# Designing a minibinder against a homeodomain protein from Epsilonproteobacteria

The target is a homeodomain phBC6A51-type domain-containing protein from Epsilonproteobacteria.

Target sequence, possibly a single domain: MKTDYEKIAEKLKIGISTLYQWKKTRPELYDFIINSFHITENGNNKKTDIKKELCKYLEDLTQEELELYYHEIKARALRKKIG

Starting binder sequence: SEAERDEAISELVDNAVDSFEKAIKKVSKPSKESPDSIKKRLRSKLKTALKRAIKADLGGAEDGGESPDALREDADAFKEVNALSKIAAELSNS

Folding the sequences together gives this model.
């Protein structure tokens, strides 16, 4: 399991040594990054959960509505695959 | 690439500012600065400050690019948003 520091460095595309340097040289920036990482993990993981959330809404649809959206999504996916 | 990093910076800053909506509204009331004005100011200052820090410290710092006034302004911006984060945590616990 990656550490919080490794995840942060990967997200910002910096070396982990740069992040450790900031704790000493730019403490306010360091604090912002650590606090923001918590926010990103907890508040904005919606992008990774969108499929799950969409499935919840699909449960309330009629069969006709499901078929309409299925065909529309399939057509868009095939068009994207073809180019 | 630099473009990919700029996008990651923007996403991080925007998400942070948006997540502090209640805290921003709380400080907006006594300051008389609108929540939208606070968000716009913080987004701009934080993105600029983060880009400046990365440019200065990430390999090949050609000219440094940091004045004493810029460093102070950047530290103040991070200090302000860190205070908002503390307020947001207090609101969640109350």
């Amino acid at each position: 399991m990656k550490t919080d520091y490794e995840k942060i460095a990967e997200k910002l595309k910096i070396g982990i040594s740069t992040l450790y340097q900031w704790k000493k040289t730019r403490p306010e920036l360091y604090d912002f990054i650590i606090n923001s990482f918590h926010i990103t993990e907890n508040g904005n993981n919606k992008k990774t959960d969108i499929k799950k959330e969409l499935c919840k809404y699909l449960e309330d649809l009629t069969q006709e509505e499901l078929e309409l959206y299925y065909h529309e999504i399939k057509a868009r996916a095939l068009r994207k695959k073809i180019g | 690439s630099e473009a990919e990093r700029d996008e990651a910076i923007s996403e991080l800053v925007d998400n942070a500012v948006d997540s502090f909506e209640k805290a921003i509204k709380k400080v907006s009331k006594p300051s008389k600065e609108s929540p939208d004005s606070i968000k716009k100011r913080l987004r701009s200052k934080l993105k600029t400050a983060l880009k400046r820090a990365i440019k200065a410290d990430l390999g090949g710092a050609e000219d440094g690019g940091e004045s004493p006034d810029a460093l102070r302004e950047d530290a103040d911006a991070f200090k302000e948003v860190n205070a908002l984060s503390k307020i947001a945590a207090e609101l969640s616990n109350s």

All structures and outcomes here come from computational predictions of the binding interface, and none is measured.

## Trial 1

Problem: Is A16L+A53V+E66L predicted to undermine what the starting design, the first baseline, does well?

Solution: Yes, it undermines predicted binding and is discarded. In the baseline, binder Ala16 (helix 1) rests on target Phe32, Ala53 (helix 2) meets target Trp22 and Arg26, and loop residue Glu66 forms a salt bridge with that arginine. The variant cannot be placed reliably, so crowding by larger side chains and loss of the charge pair are only possible causes.

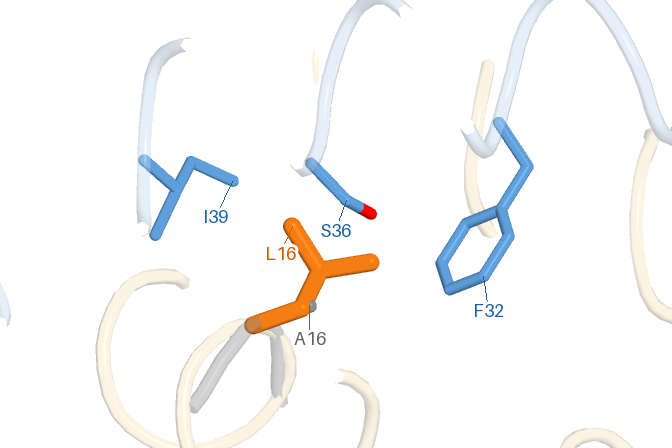
A16L overlaid on the baseline pose, with the old side chain gray, the new one orange, and target Phe32, Ser36 and Ile39 blue. Throughout, dashed lines are the polar contacts of just the one model drawn; some don't hold up in repeat predictions, and the text doesn't count them.

## Trial 2

Problem: How would you characterise the impact of R5K+A8E+D57A on the modelled bound state?

Solution: It is greatly destabilised in the prediction, with no dependable pose, and the baseline stays. On binder helix 1, Arg5 normally hydrogen-bonds to the backbone of target Leu12 and Lys13, while Ala8 touches target Lys11. On helix 2, Asp57 hydrogen-bonds to target Trp22 and pairs with target Arg26. Alanine can do neither, a plausible cost, though all three mutations may contribute.

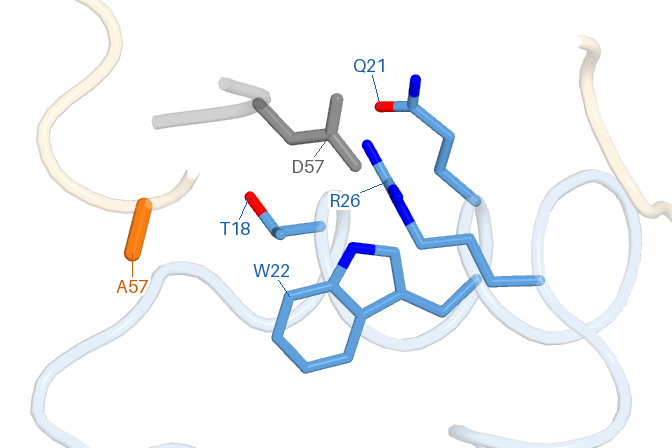
D57A overlaid on the baseline pose, beside target Thr18, Gln21, Trp22 and Arg26.

## Trial 3

Problem: Is the binder expected to bind the target better with A16L+E66D+N82L?

Solution: No, predicted binding is worse, and the set is dropped. Binder Asn82, on helix 3, hydrogen-bonds to the backbone of target Glu28 and Phe32, which a leucine side chain cannot do. Binder Leu16 might also crowd target Phe32, and the shorter Asp66 might miss target Arg26, but the pose is too uncertain to tell.

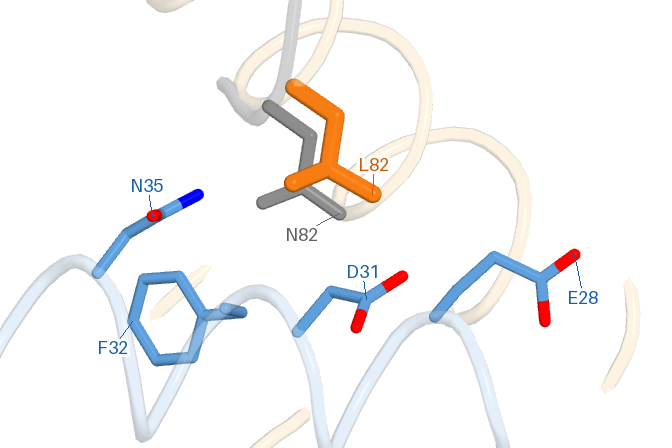
N82L with target Glu28, Asp31, Phe32 and Asn35.

## Trial 4

Problem: True or false: with R5Y+A8Q+L58N, predicted binding falls below the baseline's.

Solution: False; it is predicted to bind about as well, and the baseline stands. Binder Leu58, on helix 2, only grazes the target, whereas Asn58 hydrogen-bonds to the backbone of target Lys13 and Gly15 and rests on Ile14. Losses on binder helix 1 may offset this: Tyr5 gives up arginine's hydrogen bonds, Gln8 hardly reaches target Lys11, and binder Glu4, Leu12 and Phe20 lose their packing.

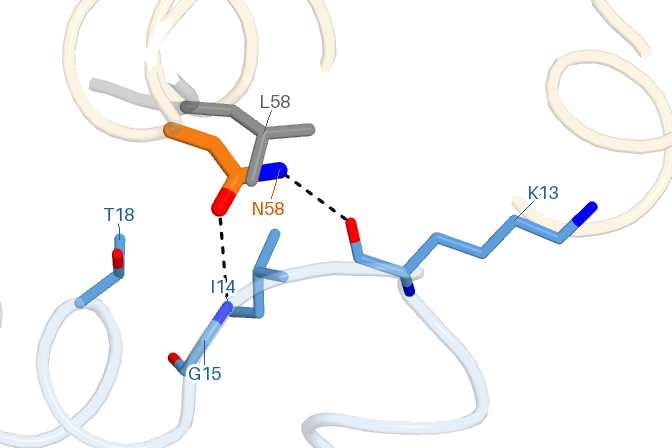
L58N, with the old binder overlaid on the new pose, beside target Lys13, Ile14, Gly15 and Thr18.

## Trial 5

Problem: Characterise the predicted effect of L46Y+A56D on binding.

Solution: Unfavourable: predicted binding suffers, and neither helix 2 mutation is kept. Binder Leu46 lies against target Phe32, while Ala56 just brushes target Arg26. Tyrosine may be too bulky or polar for the leucine's place, but no reliable pose supports that explanation.

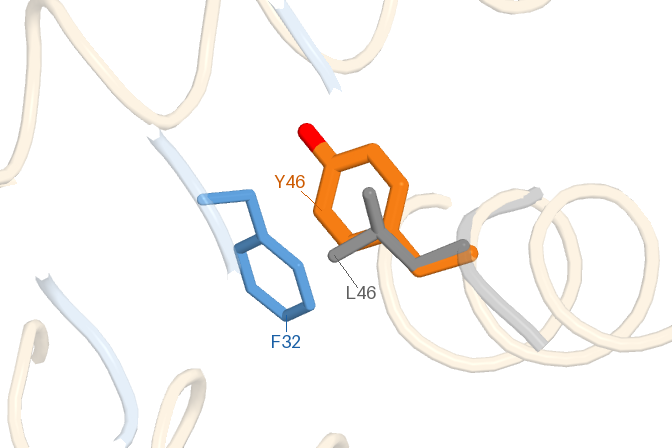
L46Y overlaid on the baseline pose, beside target Phe32.

## Trial 6

Problem: What happens to predicted affinity when L12K+S85L is introduced?

Solution: Predicted affinity falls sharply, and the pair is rejected. Binder Leu12 (helix 1) sits against target Ser36, and Ser85 (helix 3) scarcely meets target Asn35. The variant has no convincing placement, but burying lysine's charge near the target's hydrophobic residues could be costly.

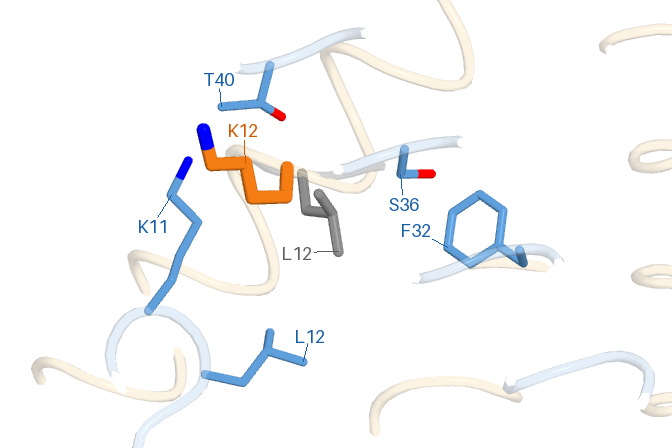
L12K overlaid on the baseline pose, beside target Lys11, Leu12, Phe32, Ser36 and Thr40.

## Trial 7

Problem: Does R43K+K55L+A61G undermine the baseline's predicted hold on the target?

Solution: No, it keeps pace in the prediction, though it is not adopted. Binder positions 43 and 55 (helix 2) and 61 (a loop) make no lasting target contact before or after, which fits the unchanged result.

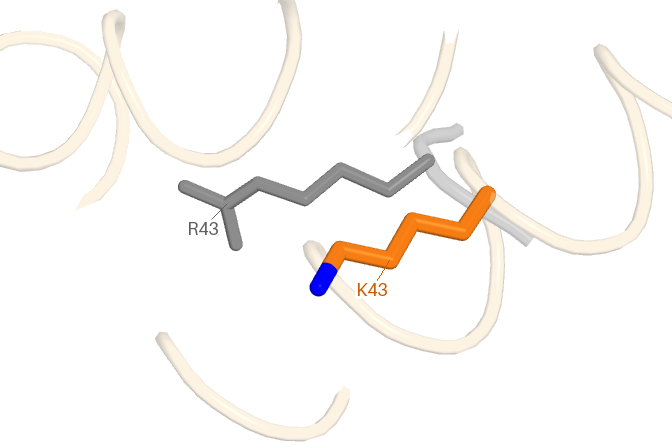
R43K, with no target residue near enough to draw.

## Trial 8

Problem: How would you describe the impact of L12Y+L58E on the modelled bound state?

Solution: The modelled bound state is stabilised, and this variant becomes the baseline. Where binder Leu12 meets only target Ser36, Tyr12 lies against target Lys11, Leu12 and Ile33 and hydrogen-bonds to the Ile33 backbone. Tyrosine suits such a site by combining a broad nonpolar ring with a polar tip.

Binder Glu58 turns a marginal contact into packing against target Ile14 and hydrogen bonds to target Thr18 and the Gly15 backbone. Elsewhere on the binder, Ala8 and Phe20 gain contacts while Arg5 and Leu50 lose some. Either mutation, or both, could supply the improvement.

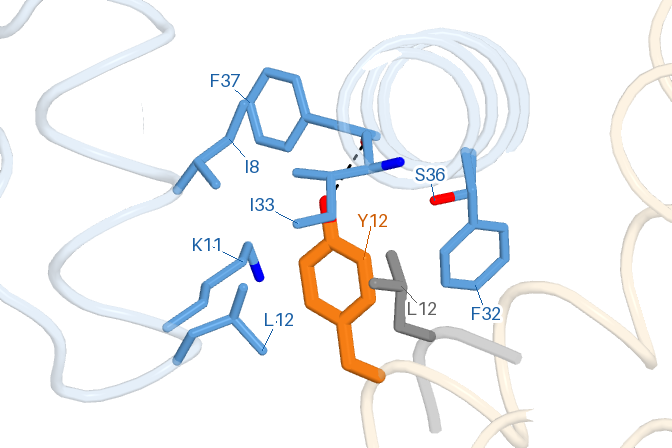
L12Y with target Ile8, Lys11, Leu12, Phe32, Ile33, Ser36 and Phe37.

## Trial 9

Problem: Is the binder predicted to bind better with Y12R+A53V+D57S?

Solution: No, far worse in the prediction, so the baseline holds. No trustworthy pose emerges. Binder Arg12 would bring charge to tyrosine's largely hydrophobic site, Val53 adds bulk near target Trp22, and Ser57 cannot form the salt bridge to target Arg26. Their separate costs are unknown.

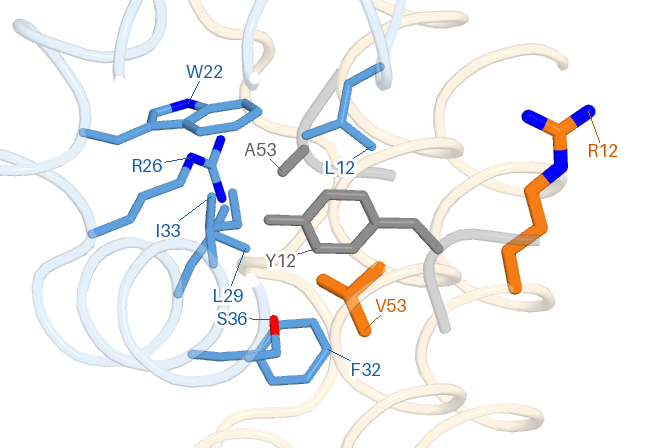
Y12R+A53V overlaid on the baseline pose, near target Leu12, Trp22, Arg26 and Ile33.

## Trial 10

Problem: True or false: with L71V+A75Q, the binder is no longer expected to bind as well as the baseline.

Solution: False; predicted binding is about equal, and the baseline remains. Both positions lie on binder helix 3, at the interface's fringe. Val71 loses a faint contact with target Arg26, and Gln75, like alanine, only skims target Glu28. Binder Ala8 gains contact with target Leu12 without evident benefit.

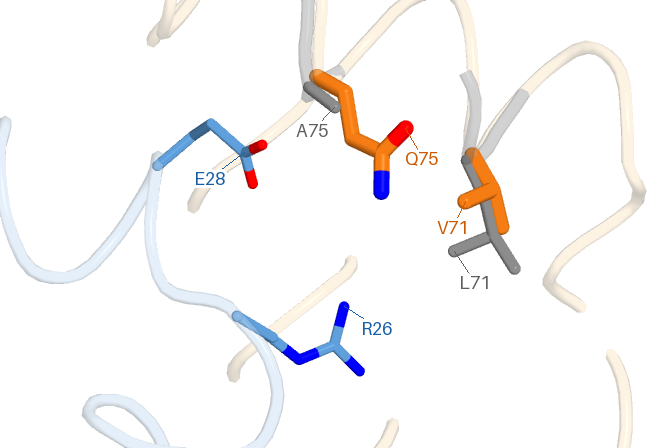
L71V+A75Q with target Arg26 and Glu28.

## Trial 11

Problem: Characterise the effect of K25R+P30K+A75I on computed binding.

Solution: Favourable: computed binding improves, and all three mutations enter the baseline. Binder Ile75, on helix 3, now packs against target Glu28, perhaps using its branched hydrocarbon to cover the glutamate's nonpolar stem. Binder positions 25 and 30, on helix 1, have no stable target contact either way, but could help indirectly, for example through removal of a helix-straining proline.

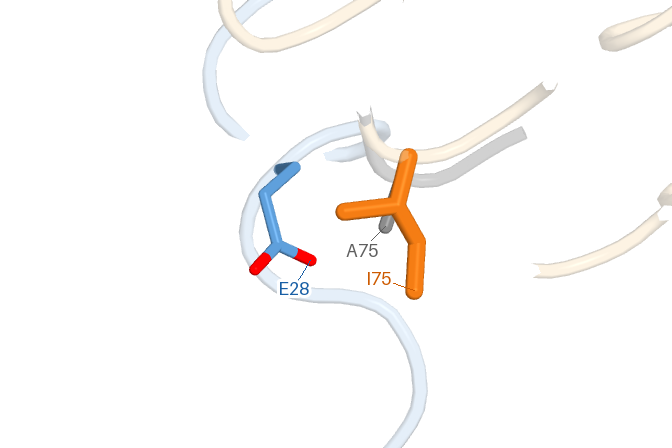
A75I with target Glu28.

## Trial 12

Problem: What happens to expected affinity with L46N+A53V+E58D?

Solution: Expected affinity falls, and these helix 2 mutations are discarded. Binder Asp58 loses glutamate's contacts with target Ile14, Gly15 and Thr18, possibly because it places its charge differently. Binder Asn46 still meets target Phe32 but offers the ring a polar partner. Binder Val53 adds contacts with target Trp22 and Leu29, yet binder Leu50 loses target Trp22 and binder Ala16 shifts from target Phe32 to Ser36.

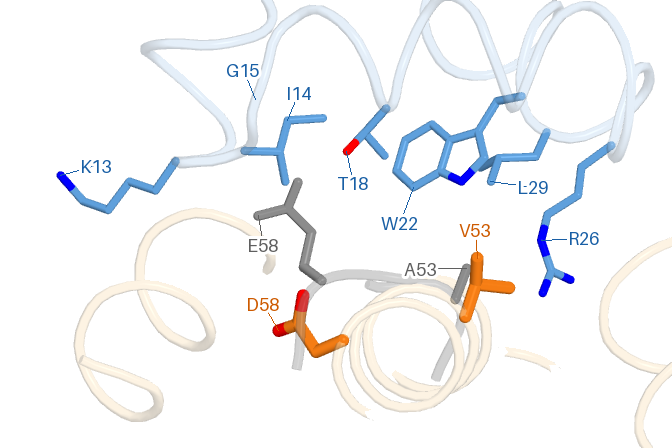
A53V+E58D with target Ile14, Gly15, Thr18, Trp22, Arg26 and Leu29.

## Trial 13

Problem: Is R5A+Y12N+K79Q predicted to undermine what the baseline does well?

Solution: Yes, it severely undermines predicted binding and is dropped. Binder Asn12 touches target Phe37 in place of tyrosine's packing and hydrogen bond. Binder Ala5 meets target Lys13 without bonding to its backbone, while Gln79 (helix 3) stays against target Glu28. The pose shifts and binder Ala8, Ala16 and Phe20 lose contacts, suggesting that helix 1 has lost an anchor.

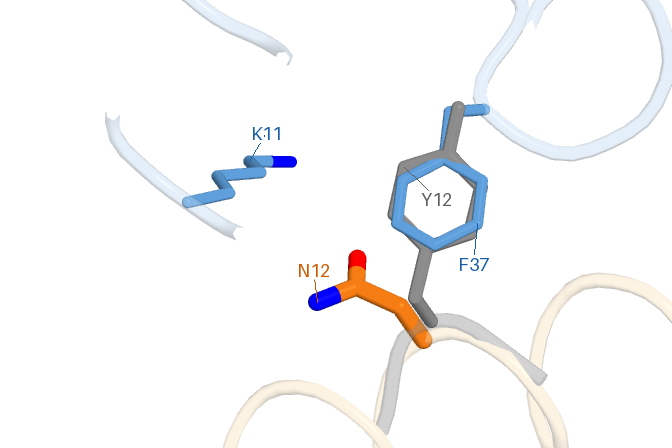
Y12N, with the old binder overlaid on the new pose, beside target Lys11 and Phe37.

## Trial 14

Problem: How does L50F+F78Y+K79L affect the modelled bound state?

Solution: The modelled bound state is destabilised, leaving the baseline in place. Binder Phe50, on helix 2, reaches beyond target Trp22 to Leu12, Leu29, Phe32 and Ile33. On binder helix 3, Tyr78 and Leu79 keep their predecessors' partners. However, binder Ile54 and Glu58 lose target Ile14, and binder Arg5 loses its hydrogen bond. The larger ring at position 50 may wedge neighbouring surfaces apart.

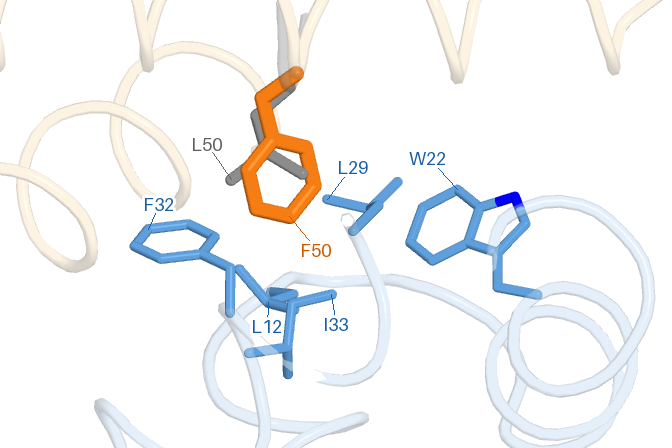
L50F with target Leu12, Trp22, Leu29, Phe32 and Ile33.

## Trial 15

Problem: Does the model have the binder binding better with Y12D+L50F?

Solution: No, modelled binding is much worse, and the pair is rejected. Binder Phe50 makes the same broad contacts as in trial 14, while Asp12 gives up target Lys11, Leu12 and Ile33 for Phe37. The steeper decline suggests that a small, charged residue replaces tyrosine poorly, although Y12D is not tested alone.

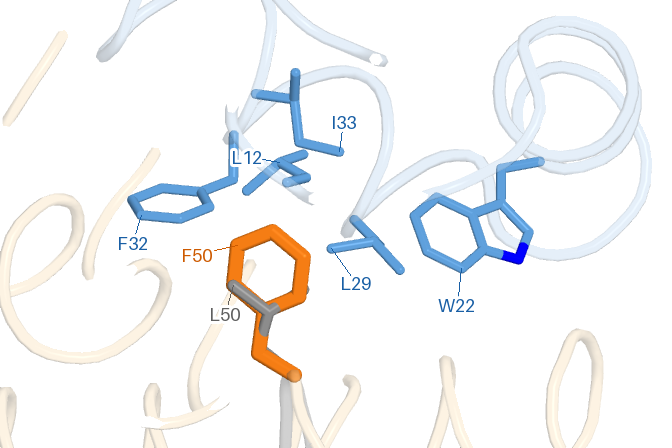
L50F, with the old binder overlaid on the new pose, beside target Leu12, Trp22, Leu29, Phe32 and Ile33.

## Trial 16

Problem: True or false: with E4D+K22L+S92A, predicted binding is weaker than the baseline's.

Solution: False; it is predicted to bind better, and becomes the baseline. On binder helix 1, Asp4 touches target Lys13 just as glutamate does, and position 22 still has no lasting contact. Binder Ala92, on helix 3, gains only a glancing touch of target Lys46. These contacts do not explain the gain.

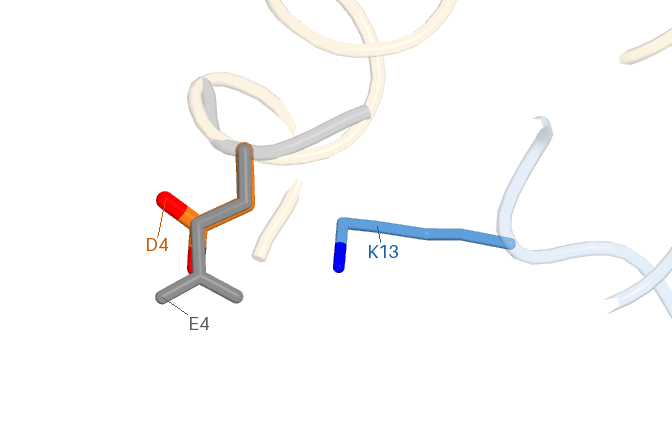
E4D with target Lys13.

## Trial 17

Problem: Characterise the expected effect of E58Q+F78I on binding.

Solution: Unfavourable: expected binding suffers, and the baseline is retained. Binder Gln58 loses glutamate's contacts with target Ile14, Gly15 and Thr18 despite its similar length, suggesting that charge helps hold glutamate there. Binder Ile78 keeps target Glu28 and Leu29 but loses the aromatic contact with Phe32. The salt bridge from binder Glu66 to target Arg26 also disappears.

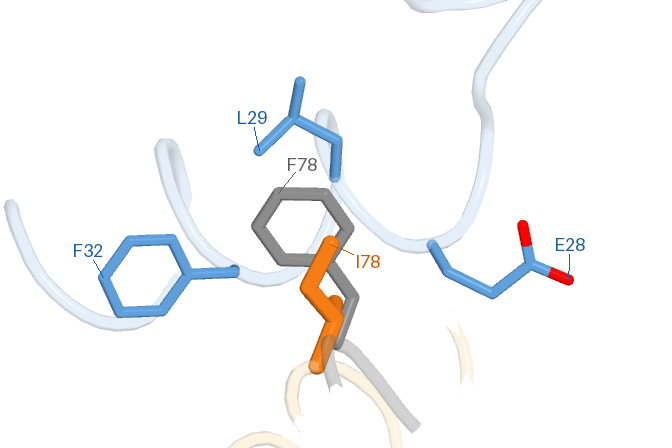
F78I with target Glu28, Leu29 and Phe32.

## Trial 18

Problem: What happens to computed affinity when D57E+E58T+N82K is introduced?

Solution: Computed affinity falls, and the set is not kept. Binder Glu57 retains aspartate's charge but trades the bonds to target Trp22 and Arg26 for contact with Thr18, so length seems to matter. Binder Thr58 disengages, and Lys82 exchanges backbone hydrogen bonds for a salt bridge with target Asp31, apparently too little compensation.

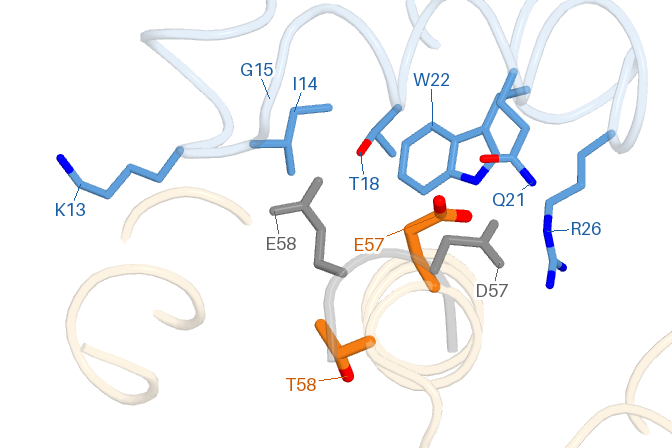
D57E+E58T with target Ile14, Gly15, Thr18, Trp22 and Arg26.

## Trial 19

Problem: Does I9T+L46K undermine the baseline's predicted binding?

Solution: Yes, predicted binding is far worse, and both mutations are discarded. Binder Ile9 (helix 1) only brushes target Leu12, whereas Leu46 rests on target Phe32. A charge in that hydrophobic contact is a plausible cause, but the pose is uncertain and Thr9 may contribute.

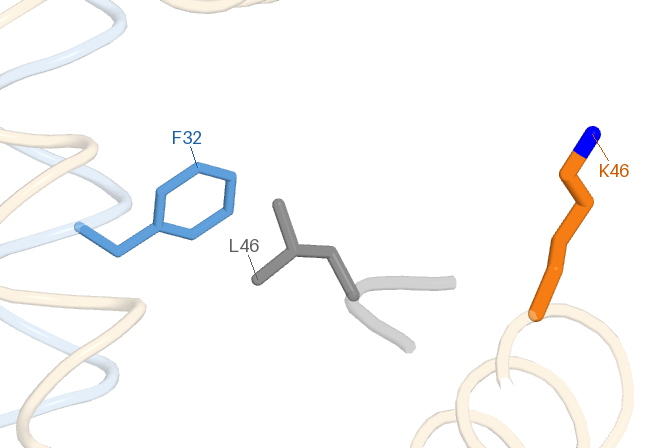
L46K overlaid on the baseline pose, beside target Phe32.

## What this target wants from a binder

The best design comes from trial 16 and carries E4D+L12Y+K22L+K25R+P30K+L58E+A75I+S92A. It is predicted to bind far better than the start, with a confidently modelled interface.

Final sequence: SEADRDEAISEYVDNAVDSFELAIRKVSKKSKESPDSIKKRLRSKLKTALKRAIKADEGGAEDGGESPDALREDIDAFKEVNALSKIAAELANS

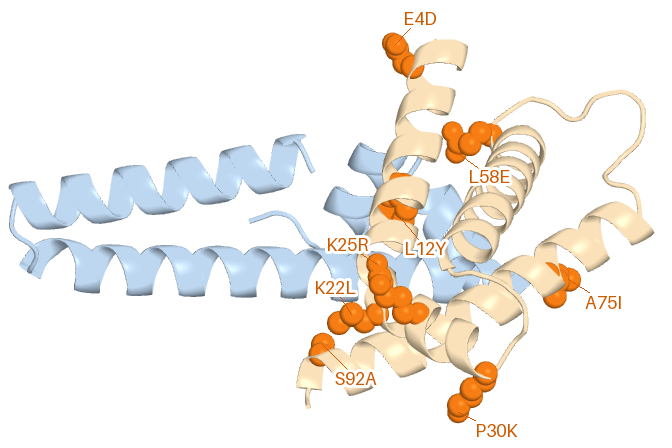
The final complex, with the target pale blue, the binder pale orange, and side chains that differ from the start as orange spheres.

Because mutations come in groups, preferences at single positions are inferences. On binder helix 1, the predictions favour tyrosine at 12, packing against target Lys11, Leu12 and Ile33 while bonding to the backbone. Binder Arg5, the small Ala8 and Ala16, and the aromatic Phe20 flank it.

On helix 2 and the following loop, they favour aliphatic Leu46, Leu50 and Ile54 against the target's hydrophobic surface around Trp22 and Phe32, with alanine at 53. They also favour precisely sized acids: Asp57 for target Trp22 and Arg26, Glu58 for target Gly15 and Thr18, and Glu66 for target Arg26.

On helix 3, they favour nonpolar Ile75 against target Glu28, aromatic Phe78 against target Leu29 and Phe32, and the amide of Asn82 bonding to the target backbone.

The predictions disfavour charged or small polar residues at binder position 12, polar replacements at 46, extra bulk at 16, 50 and 53, and even conservative substitutions for Asp57 or Glu58.